# Shaping a nanobody against a Mucorales protein

A lone histidine sits where a helix gives way to a loop, among the hydrophobic and polar side chains that form this binding site. The target is a carboxymuconolactone decarboxylase-like domain-containing protein from Mucorales, and the binder is a nanobody. Every structure here is a computer model, and every binding outcome is a prediction drawn from those models.

Target sequence: MTTLNFPQDIPHVYRLVEESIDTSSESEEQKLLDKVQVTMRLREGLLKTFIASGFPKTINALQHLSSATPDEVRAHLTNTPIRSEQSWEEVQDQRERGRALFGKIYERHTHRILNNMHTFYPDLAQAALHQLYGPILSETSVINARETSLVVVAGLMAQDLPDQLRGHVYGAIHNGSTKDELNRVEKLVGLLSSHYQVDYKPPSKL

Starting nanobody: QVQLVESGGGLVQPGRSLRLSCAASGYTSKFVFYAWYRQAPGKQRELVASIINGGGTVYADSVKGRFTISRDNGKNTVYLQMNSLKPEDTAVYYCNVNFNDYWGQGTQVTVSS

Modelled complex:
């Protein structure tokens, strides 16, 4: 929805999930926690779409999610950044996490890909590692590396970026995704693209 | 590999206090969510208390005002301070981290004369 620029439908998805939680046999306290968890996971997933959607679309998506979030749930959400930058050590830890994630995605190709980006513009390689992979993608306290890869793959499929998509499909498998999960993601992107009447070019191979 | 080690359980008289601890090892990132659950014999596991780092706390109605959940700012450690213990609080207490992702082995709390 975010990458396709239809963030106004996010509240509808939120209400469907909320309804499913409300009809469970759980206690009212557990229902509240389940809603808090889903909201935190949606916030994190939408932030991670930044790599594919860009900042304006990510802002709009998070605004719609915030508007759909009940006050009781909002009161329990974090109001400080999960990504702590209180010391140079914490910043360095984020940078090391990002380099490790990059290496897991691209494995034996890691050095070549980093060198190519450096050749294009040294700041591109640095920005990828220190601004994207470090703080945004490598944070796994809410959404793990497998789930992060699925979010990124979905965004790249929606934008028809086959070279970037291929790398992240392999990276998703390296982070524990199955081919069945990737095929289900492709089907979902195709259904949403058809629903919104958007040109979609499915990847030739996953 | 994440391991959760609970401590502080035991046998106590009604009206007394215990402090449970749960320390995570094998993972260096900070978790966002910590909870204590309990399960009495023949009953379903139930939420006792939860805390979100930088966010809110939730307490079961049966423990509000008596139990306090807290965490160590610098470590992946969560505590449960249990005051004014009642026989109804007798259960195995489980540490839960990152919502349903990681569970401790449980520690027995028994409240009896």
């Amino acid at each position: 929805m975010t990458t396709l620029n239809f963030p106004q439908d996010i509240p509808h998805v939120y209400r469907l999930v909320e309804e499913s939680i409300d009809t469970s046999s759980e206690s009212e306290e557990q229902k509240l926690l389940d809603k808090v968890q889903v909201t935190m996971r949606l916030r994190e997933g939408l932030l991670k779409t930044f790599i594919a959607s860009g900042f304006p679309k990510t802002i709009n998506a998070l605004q719609h999610l915030s508007s759909a979030t009940p006050d009781e749930v909002r009161a329990h959400l974090t109001n400080t950044p999960i990504r702590s930058e209180q010391s140079w050590e914490e910043v360095q830890d984020q940078r090391e996490r990002g380099r490790a994630l990059f290496g897991k995605i691209y494995e034996r190709h890691t050095h070549r890909i980093l060198n190519n980006m450096h050749t294009f513009y040294p700041d591109l390689a640095q920005a990828a590692l220190h601004q994207l992979y470090g703080p945004i993608l490598s944070e796994t306290s809410v959404i793990n590396a497998r789930e992060t890869s699925l979010v990124v793959v979905a965004g790249l499929m929606a934008q028809d970026l086959p070279d970037q998509l291929r790398g992240h499909v392999y990276g998703a498998i390296h982070n524990g995704s199955t081919k069945d999960e990737l095929n289900r993601v492709e089907k979902l992107v195709g259904l949403l693209s058809s629903h919104y009447q958007v040109d979609y070019k499915p990847p030739s191979k996953l | 590999q994440v391991q959760l080690v609970e401590s502080g359980g035991g046998l106590v008289q009604p009206g007394r206090s215990l402090r449970l601890s749960c320390a995570a090892s094998g993972y260096t990132s900070k978790f966002v969510f910590y909870a204590w659950y309990r399960q009495a014999p023949g009953k379903q596991r139930e939420l006792v208390a939860s805390i979100i780092n930088g966010g809110g706390t939730v307490y079961a109605d049966s423990v509000k005002g008596r139990f306090t959940i807290s965490r160590d700012n610098g470590k992946n450690t969560v505590y449960l301070q249990m005051n004014s213990l009642k026989p109804e609080d007798t259960a195995v207490y489980y540490c839960n981290v990152n919502f349903n992702d990681y569970w401790g082995q449980g520690t027995q709390v028994t409240v009896s004369s």

Numbering runs sequentially along each chain, with no antibody scheme. The target's histidine is H76, and its helices also present E29, Q30, L32, L33, V36, Q37 and M40. Loops supply T78, N79, I82, T140 and S141. The nanobody meets them with its CDR loops and part of its framework. All substitutions are in the binder, and each mutant is built on and compared with the running best, initially the starting design.

1. N53->S + F99->S is expected to reduce affinity. In CDR3, F99 rests against the target's Q37 and M40, while N53 in CDR2 only grazes target T78. The mutant cannot be placed with confidence. Trading an aromatic ring for a small polar group probably gives up useful packing, though the two substitutions are not separated.

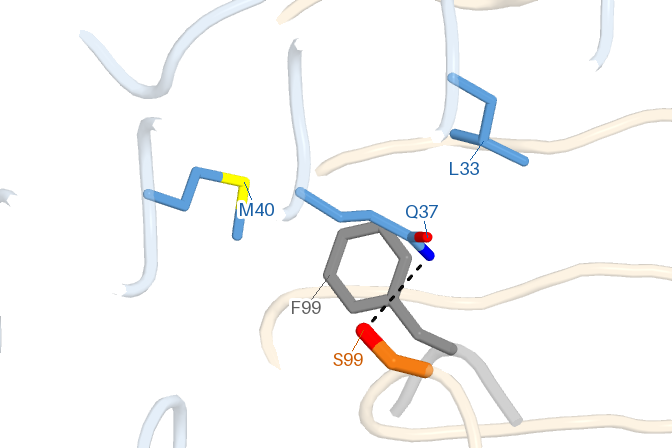
F99->S near target L33, Q37 and M40, with the old side chain gray, the new one orange and target residues blue. Each close-up shows one of several predicted models, with close polar atoms joined by dashes; a bond that most other predictions lack is treated as absent in the text.

2. V32->I + G54->D + G56->S is strongly disfavored by the calculation. V32 in CDR1 lies against target M40, I82 and S141, and CDR2's G54 and G56 make backbone hydrogen bonds to target N79 and H76. No reliable pose emerges. Glycine allows backbone shapes that other residues resist, so replacing both may distort the loop.

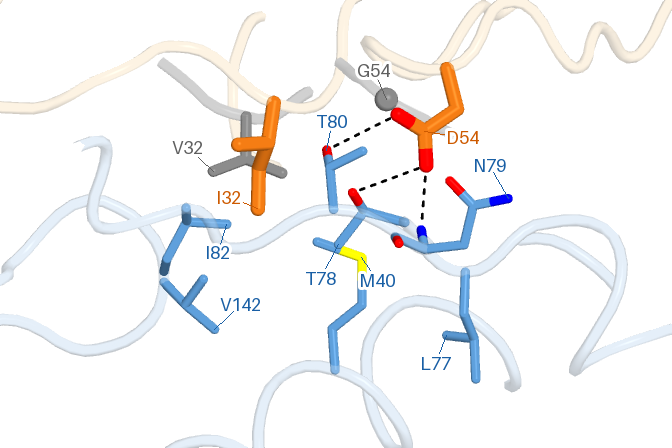
V32->I and G54->D near target M40, T78, N79 and I82.

3. S29->P + V32->I + V58->I is expected to enhance affinity, and becomes the running best. I32 keeps the valine's partners and adds target T78. In CDR2, I58 extends from target E29 and L33 to L32 and H76. P29 in CDR1 merely brushes the target, and the hydrogen bonds from binder Y27 and G56 disappear. Fuller hydrophobic packing plausibly outweighs those losses. V32->I also appears in mutant 2, which suggests that the glycine substitutions were the trouble there.

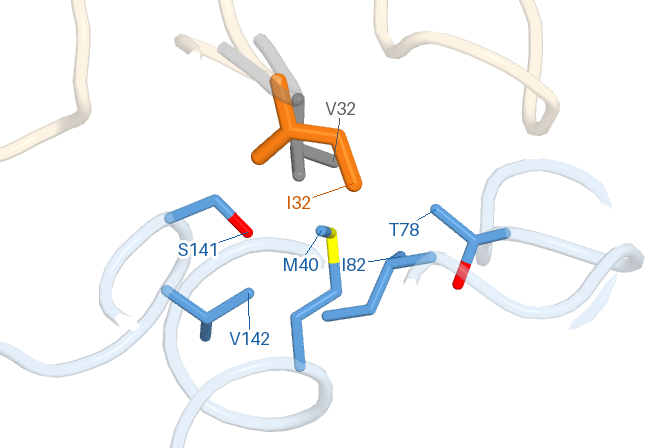
V32->I among target M40, T78, I82 and S141.

4. G55->T + I58->H is much less likely to bind, by the model. G55 in CDR2 skims target H76, L77 and T78, where a branched threonine might crowd the loop. Histidine puts a polar ring where I58 meets the target's leucines. Either could matter, and the new pose is too uncertain to tell.

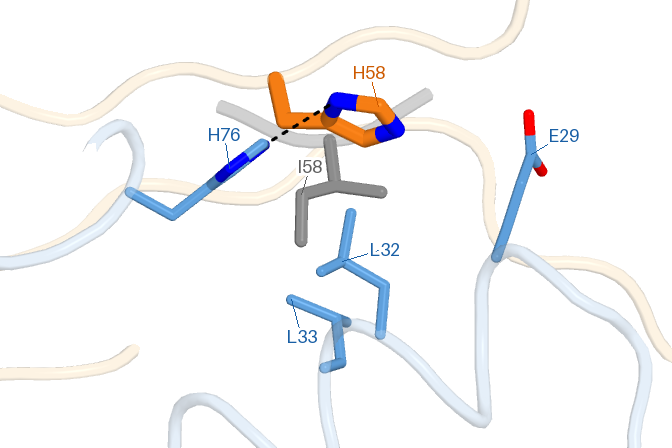
I58->H beside target E29, L32, L33 and H76.

5. I52->D + T57->I + I58->V is expected to hurt. In CDR2, D52 gives up isoleucine's contact with target M40 and hydrogen bonds to H76, while I57 loses threonine's backbone bond to that histidine. V58 packs only against target E29, and binder G54 loses its bond to N79. New contacts from binder K30 and F99 apparently cannot make up for CDR2's thinner packing.

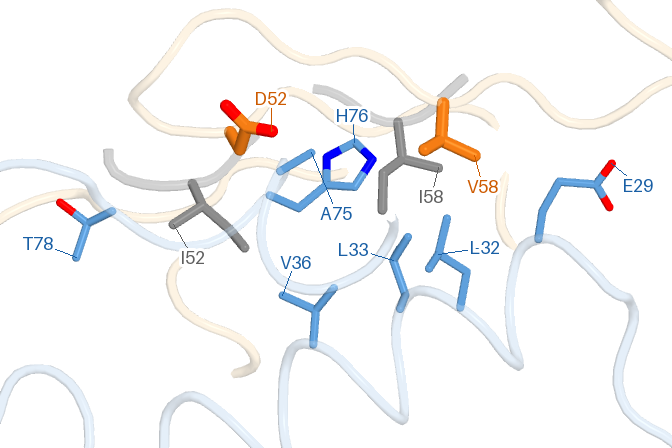
I58->V and I52->D near target E29, L32, L33 and H76.

6. N53->S + F99->W + N100->T is favored by the calculation and takes over as the running best. W99 covers target Q37 and M40 with a larger ring, though without F99's backbone bond to Q37. S53 still only grazes target T78, and T100 in CDR3 makes no lasting contact. CDR2's backbone bonds rearrange, with G55 replacing T57 at target H76. Tryptophan is a plausible contributor, but is not tested alone. The shared N53->S also points to F99->S as the likelier problem in mutant 1.

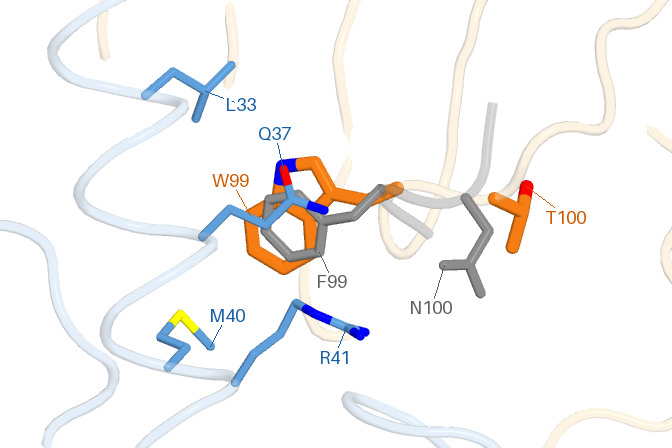
F99->W and N100->T near target L33, Q37, M40 and R41.

7. K30->Y + I32->V + G54->A is expected to reduce affinity sharply. In the running best, CDR1's K30 lies along target I82 and hydrogen bonds to its backbone, whereas Y30 only brushes E139 and S141. V32 also loses I82, keeping S141. A54 retains a backbone bond to target N79 and adds contact with T80, so CDR1's retreat from I82 seems the likelier cause.

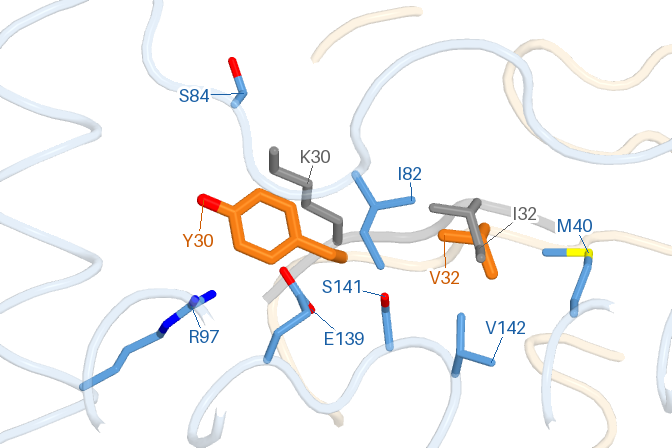
I32->V and K30->Y near target I82, E139 and S141.

8. Y27->D + P29->T + G54->S leaves predicted affinity about the same and is not carried forward. Position 27 has no stable contact either way. Where P29 leans on target T140, T29 hydrogen bonds to E139, T140 and S141, and S54 bonds to target N79 and T80. The extra bonds bring no evident gain, perhaps because these polar groups are equally well served by water.

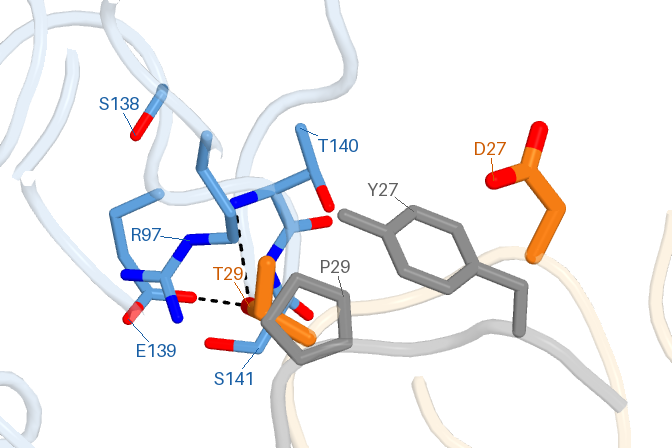
P29->T and Y27->D near target R97, E139, T140 and S141.

9. K30->I + I32->T + F33->P is expected to hurt badly. These CDR1 substitutions remove lysine's hydrogen-bonding group, put a polar side chain by target I82, and take away the ring resting on target L33. Proline may also strain the backbone. The model finds no convincing placement, leaving the individual effects unresolved.

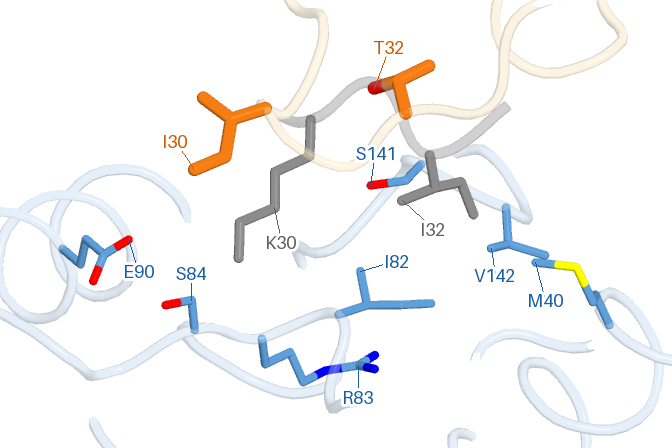
K30->I and I32->T laid onto the earlier design's pose, near target M40, I82 and S141.

10. I32->M + W99->N is less likely to bind, by the model. M32 keeps target I82 and S141, reaches V142 and adds a backbone bond to S141. N99 holds Q37 but loses M40. Binder F33 shifts from target L33 toward Q37 and M40, and G55 lets go of H76. As in mutant 1, a small polar residue at 99 looks like a poor replacement for an aromatic one.

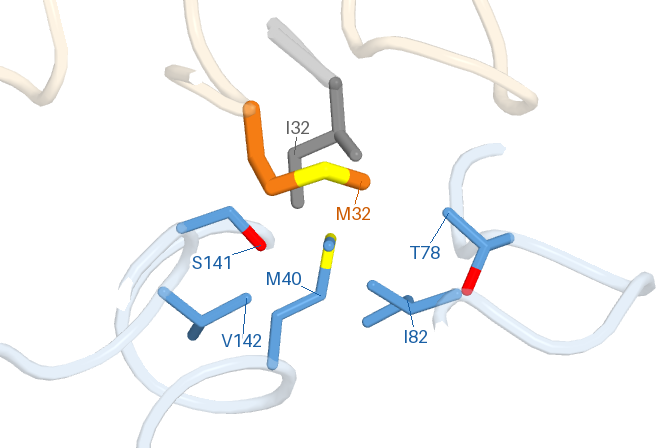
I32->M among target M40, I82, S141 and V142.

11. F31->I + F33->M is expected to help, and is the new running best. Neither new CDR1 side chain makes a steady target contact, so F33's contact with target L33 is lost, as is I32's with S141. The gains come elsewhere: W99 spreads onto target L33 and V36, and I52 also reaches V36. Removing a rigid ring may let these neighbors settle against the helix.

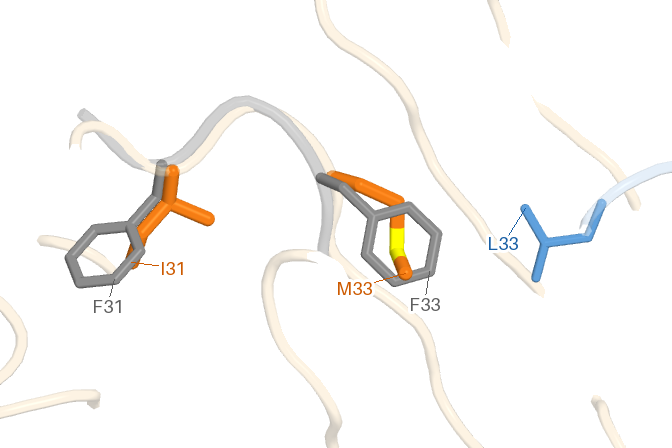
F33->M and F31->I, with target L33.

12. P29->L + I58->Y + W99->F is heavily disfavored by the calculation, with no trustworthy pose. P29 has only glancing contact, but I58 and W99 both press on the helix bearing target L33. Tyrosine may be too bulky at 58, while phenylalanine offers less surface than the tryptophan spanning target L33, V36, Q37 and M40.

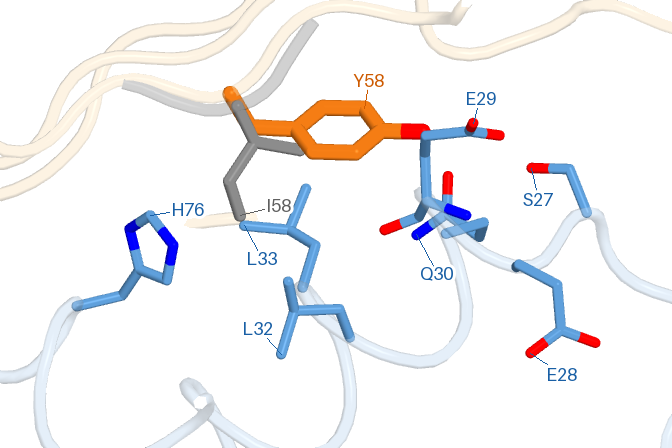
I58->Y laid onto the earlier design's pose, near target E29, L32, L33 and H76.

13. G54->Y + G55->D is expected to reduce affinity. The glycines' backbone bonds to target N79 and H76 vanish, and neither replacement finds a stable partner. Binder K30 also loses its bond to S141, and W99 slips off V36. Serine at 54 was tolerated in mutant 8, so bulk there, or any side chain at 55, may be what displaces the loop.

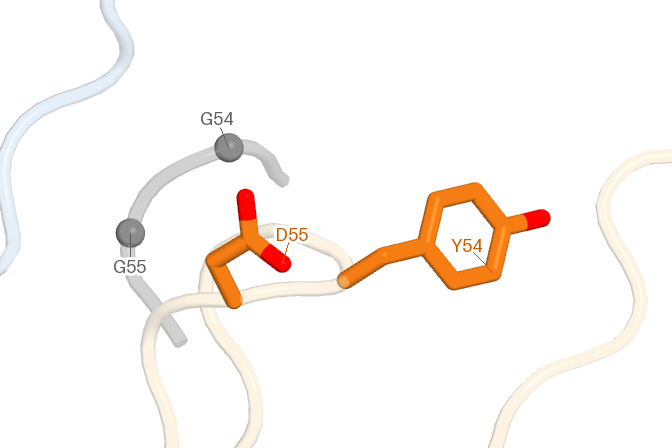
G54->Y and G55->D, with the old binder laid onto the new pose and no target residue close enough to draw.

14. S53->D + I58->R is far less likely to bind, by the model. D53 gains a backbone bond to target H76. R58 forms a salt bridge with target E26 and a hydrogen bond with Q30, but abandons E29, L32, L33 and H76. Framework D61 loses its backbone bond to target E29. The new polar contacts appear to be a poor exchange for hydrophobic packing.

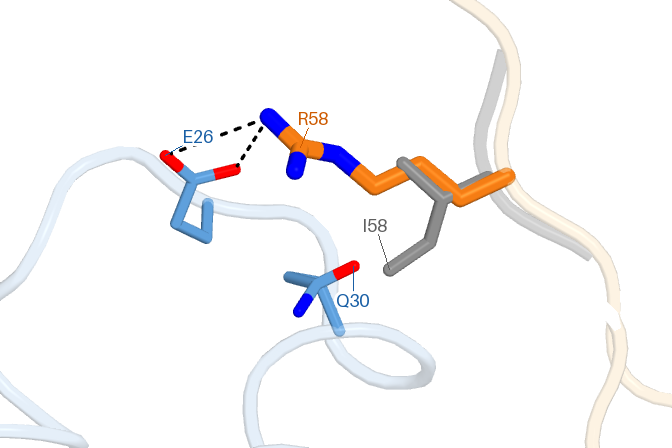
I58->R with target E26 and Q30, the old binder laid onto the new pose.

15. K30->D + G54->D + I58->Y is expected to cause a large loss of affinity. Aspartate cannot donate lysine's hydrogen bond to the backbone of target I82, D54 adds charge beside target N79, and Y58 again replaces the close-fitting isoleucine. With no dependable pose, any of these could be responsible.

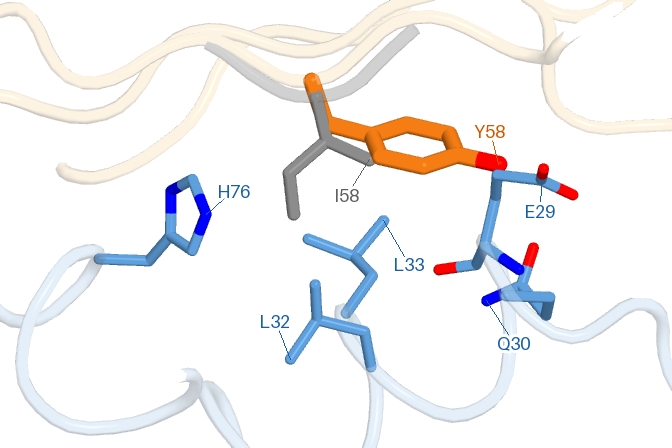
I58->Y laid onto the earlier design's pose, beside target E29, Q30, L32 and L33.

16. The calculation strongly disfavors K30->F + I52->Y + S53->H. Rings replace the lysine bonded to target I82, the isoleucine against V36 and the serine skimming T78 and N79. The binder cannot be positioned reliably, possibly because of crowding together with the lost lysine bond.

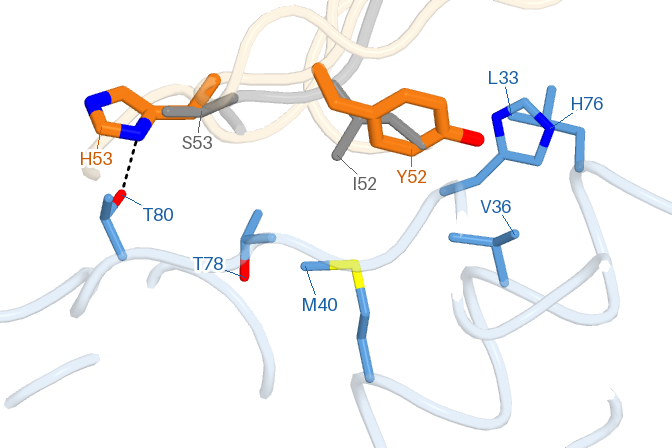
I52->Y and S53->H near target V36, M40, H76 and T78.

The overall best is mutant 11, which carries S29->P + F31->I + V32->I + F33->M + N53->S + V58->I + F99->W + N100->T. Its interface is modeled with confidence, and its predicted binding is far better than the starting design's.

Final nanobody: QVQLVESGGGLVQPGRSLRLSCAASGYTPKIIMYAWYRQAPGKQRELVASIISGGGTIYADSVKGRFTISRDNGKNTVYLQMNSLKPEDTAVYYCNVNWTDYWGQGTQVTVSS

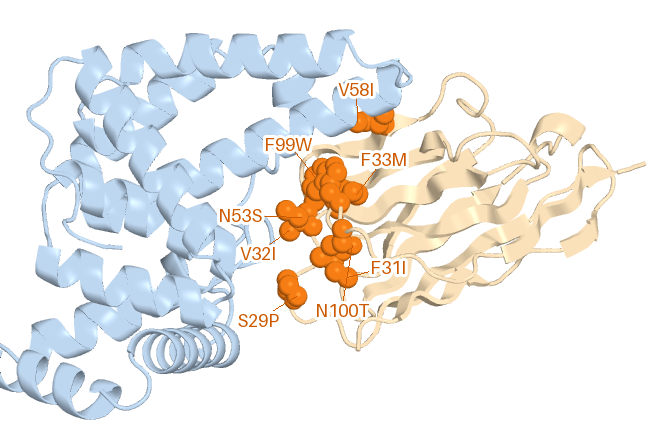
The final complex, with the target pale blue, the binder pale orange and side chains that differ from the start as orange spheres.

For this target, the predictions favor hydrophobic cover over the helical face: tryptophan at binder 99 across target L33, V36, Q37 and M40, isoleucine at 58 against L32, L33 and H76, and isoleucine at 52 on V36. Binder I32 links target M40 and I82, while a flexible methionine at 33 may leave its neighbors room. Framework Y37, L47 and D61 hold the helix around target E29 and Q30.

Around that core, the models favor K30 bonding to the backbone of target I82, N98 to that of S141, and small residues at 54 and 55, preferably glycines, for backbone bonds to target N79 and H76. They argue against rings or charges at 58, small polar residues at 99, bulky or acidic additions to the CDR2 glycines, and replacing K30. These preferences are inferred from combined substitutions, but across them, extra polar contacts do not make up for lost packing.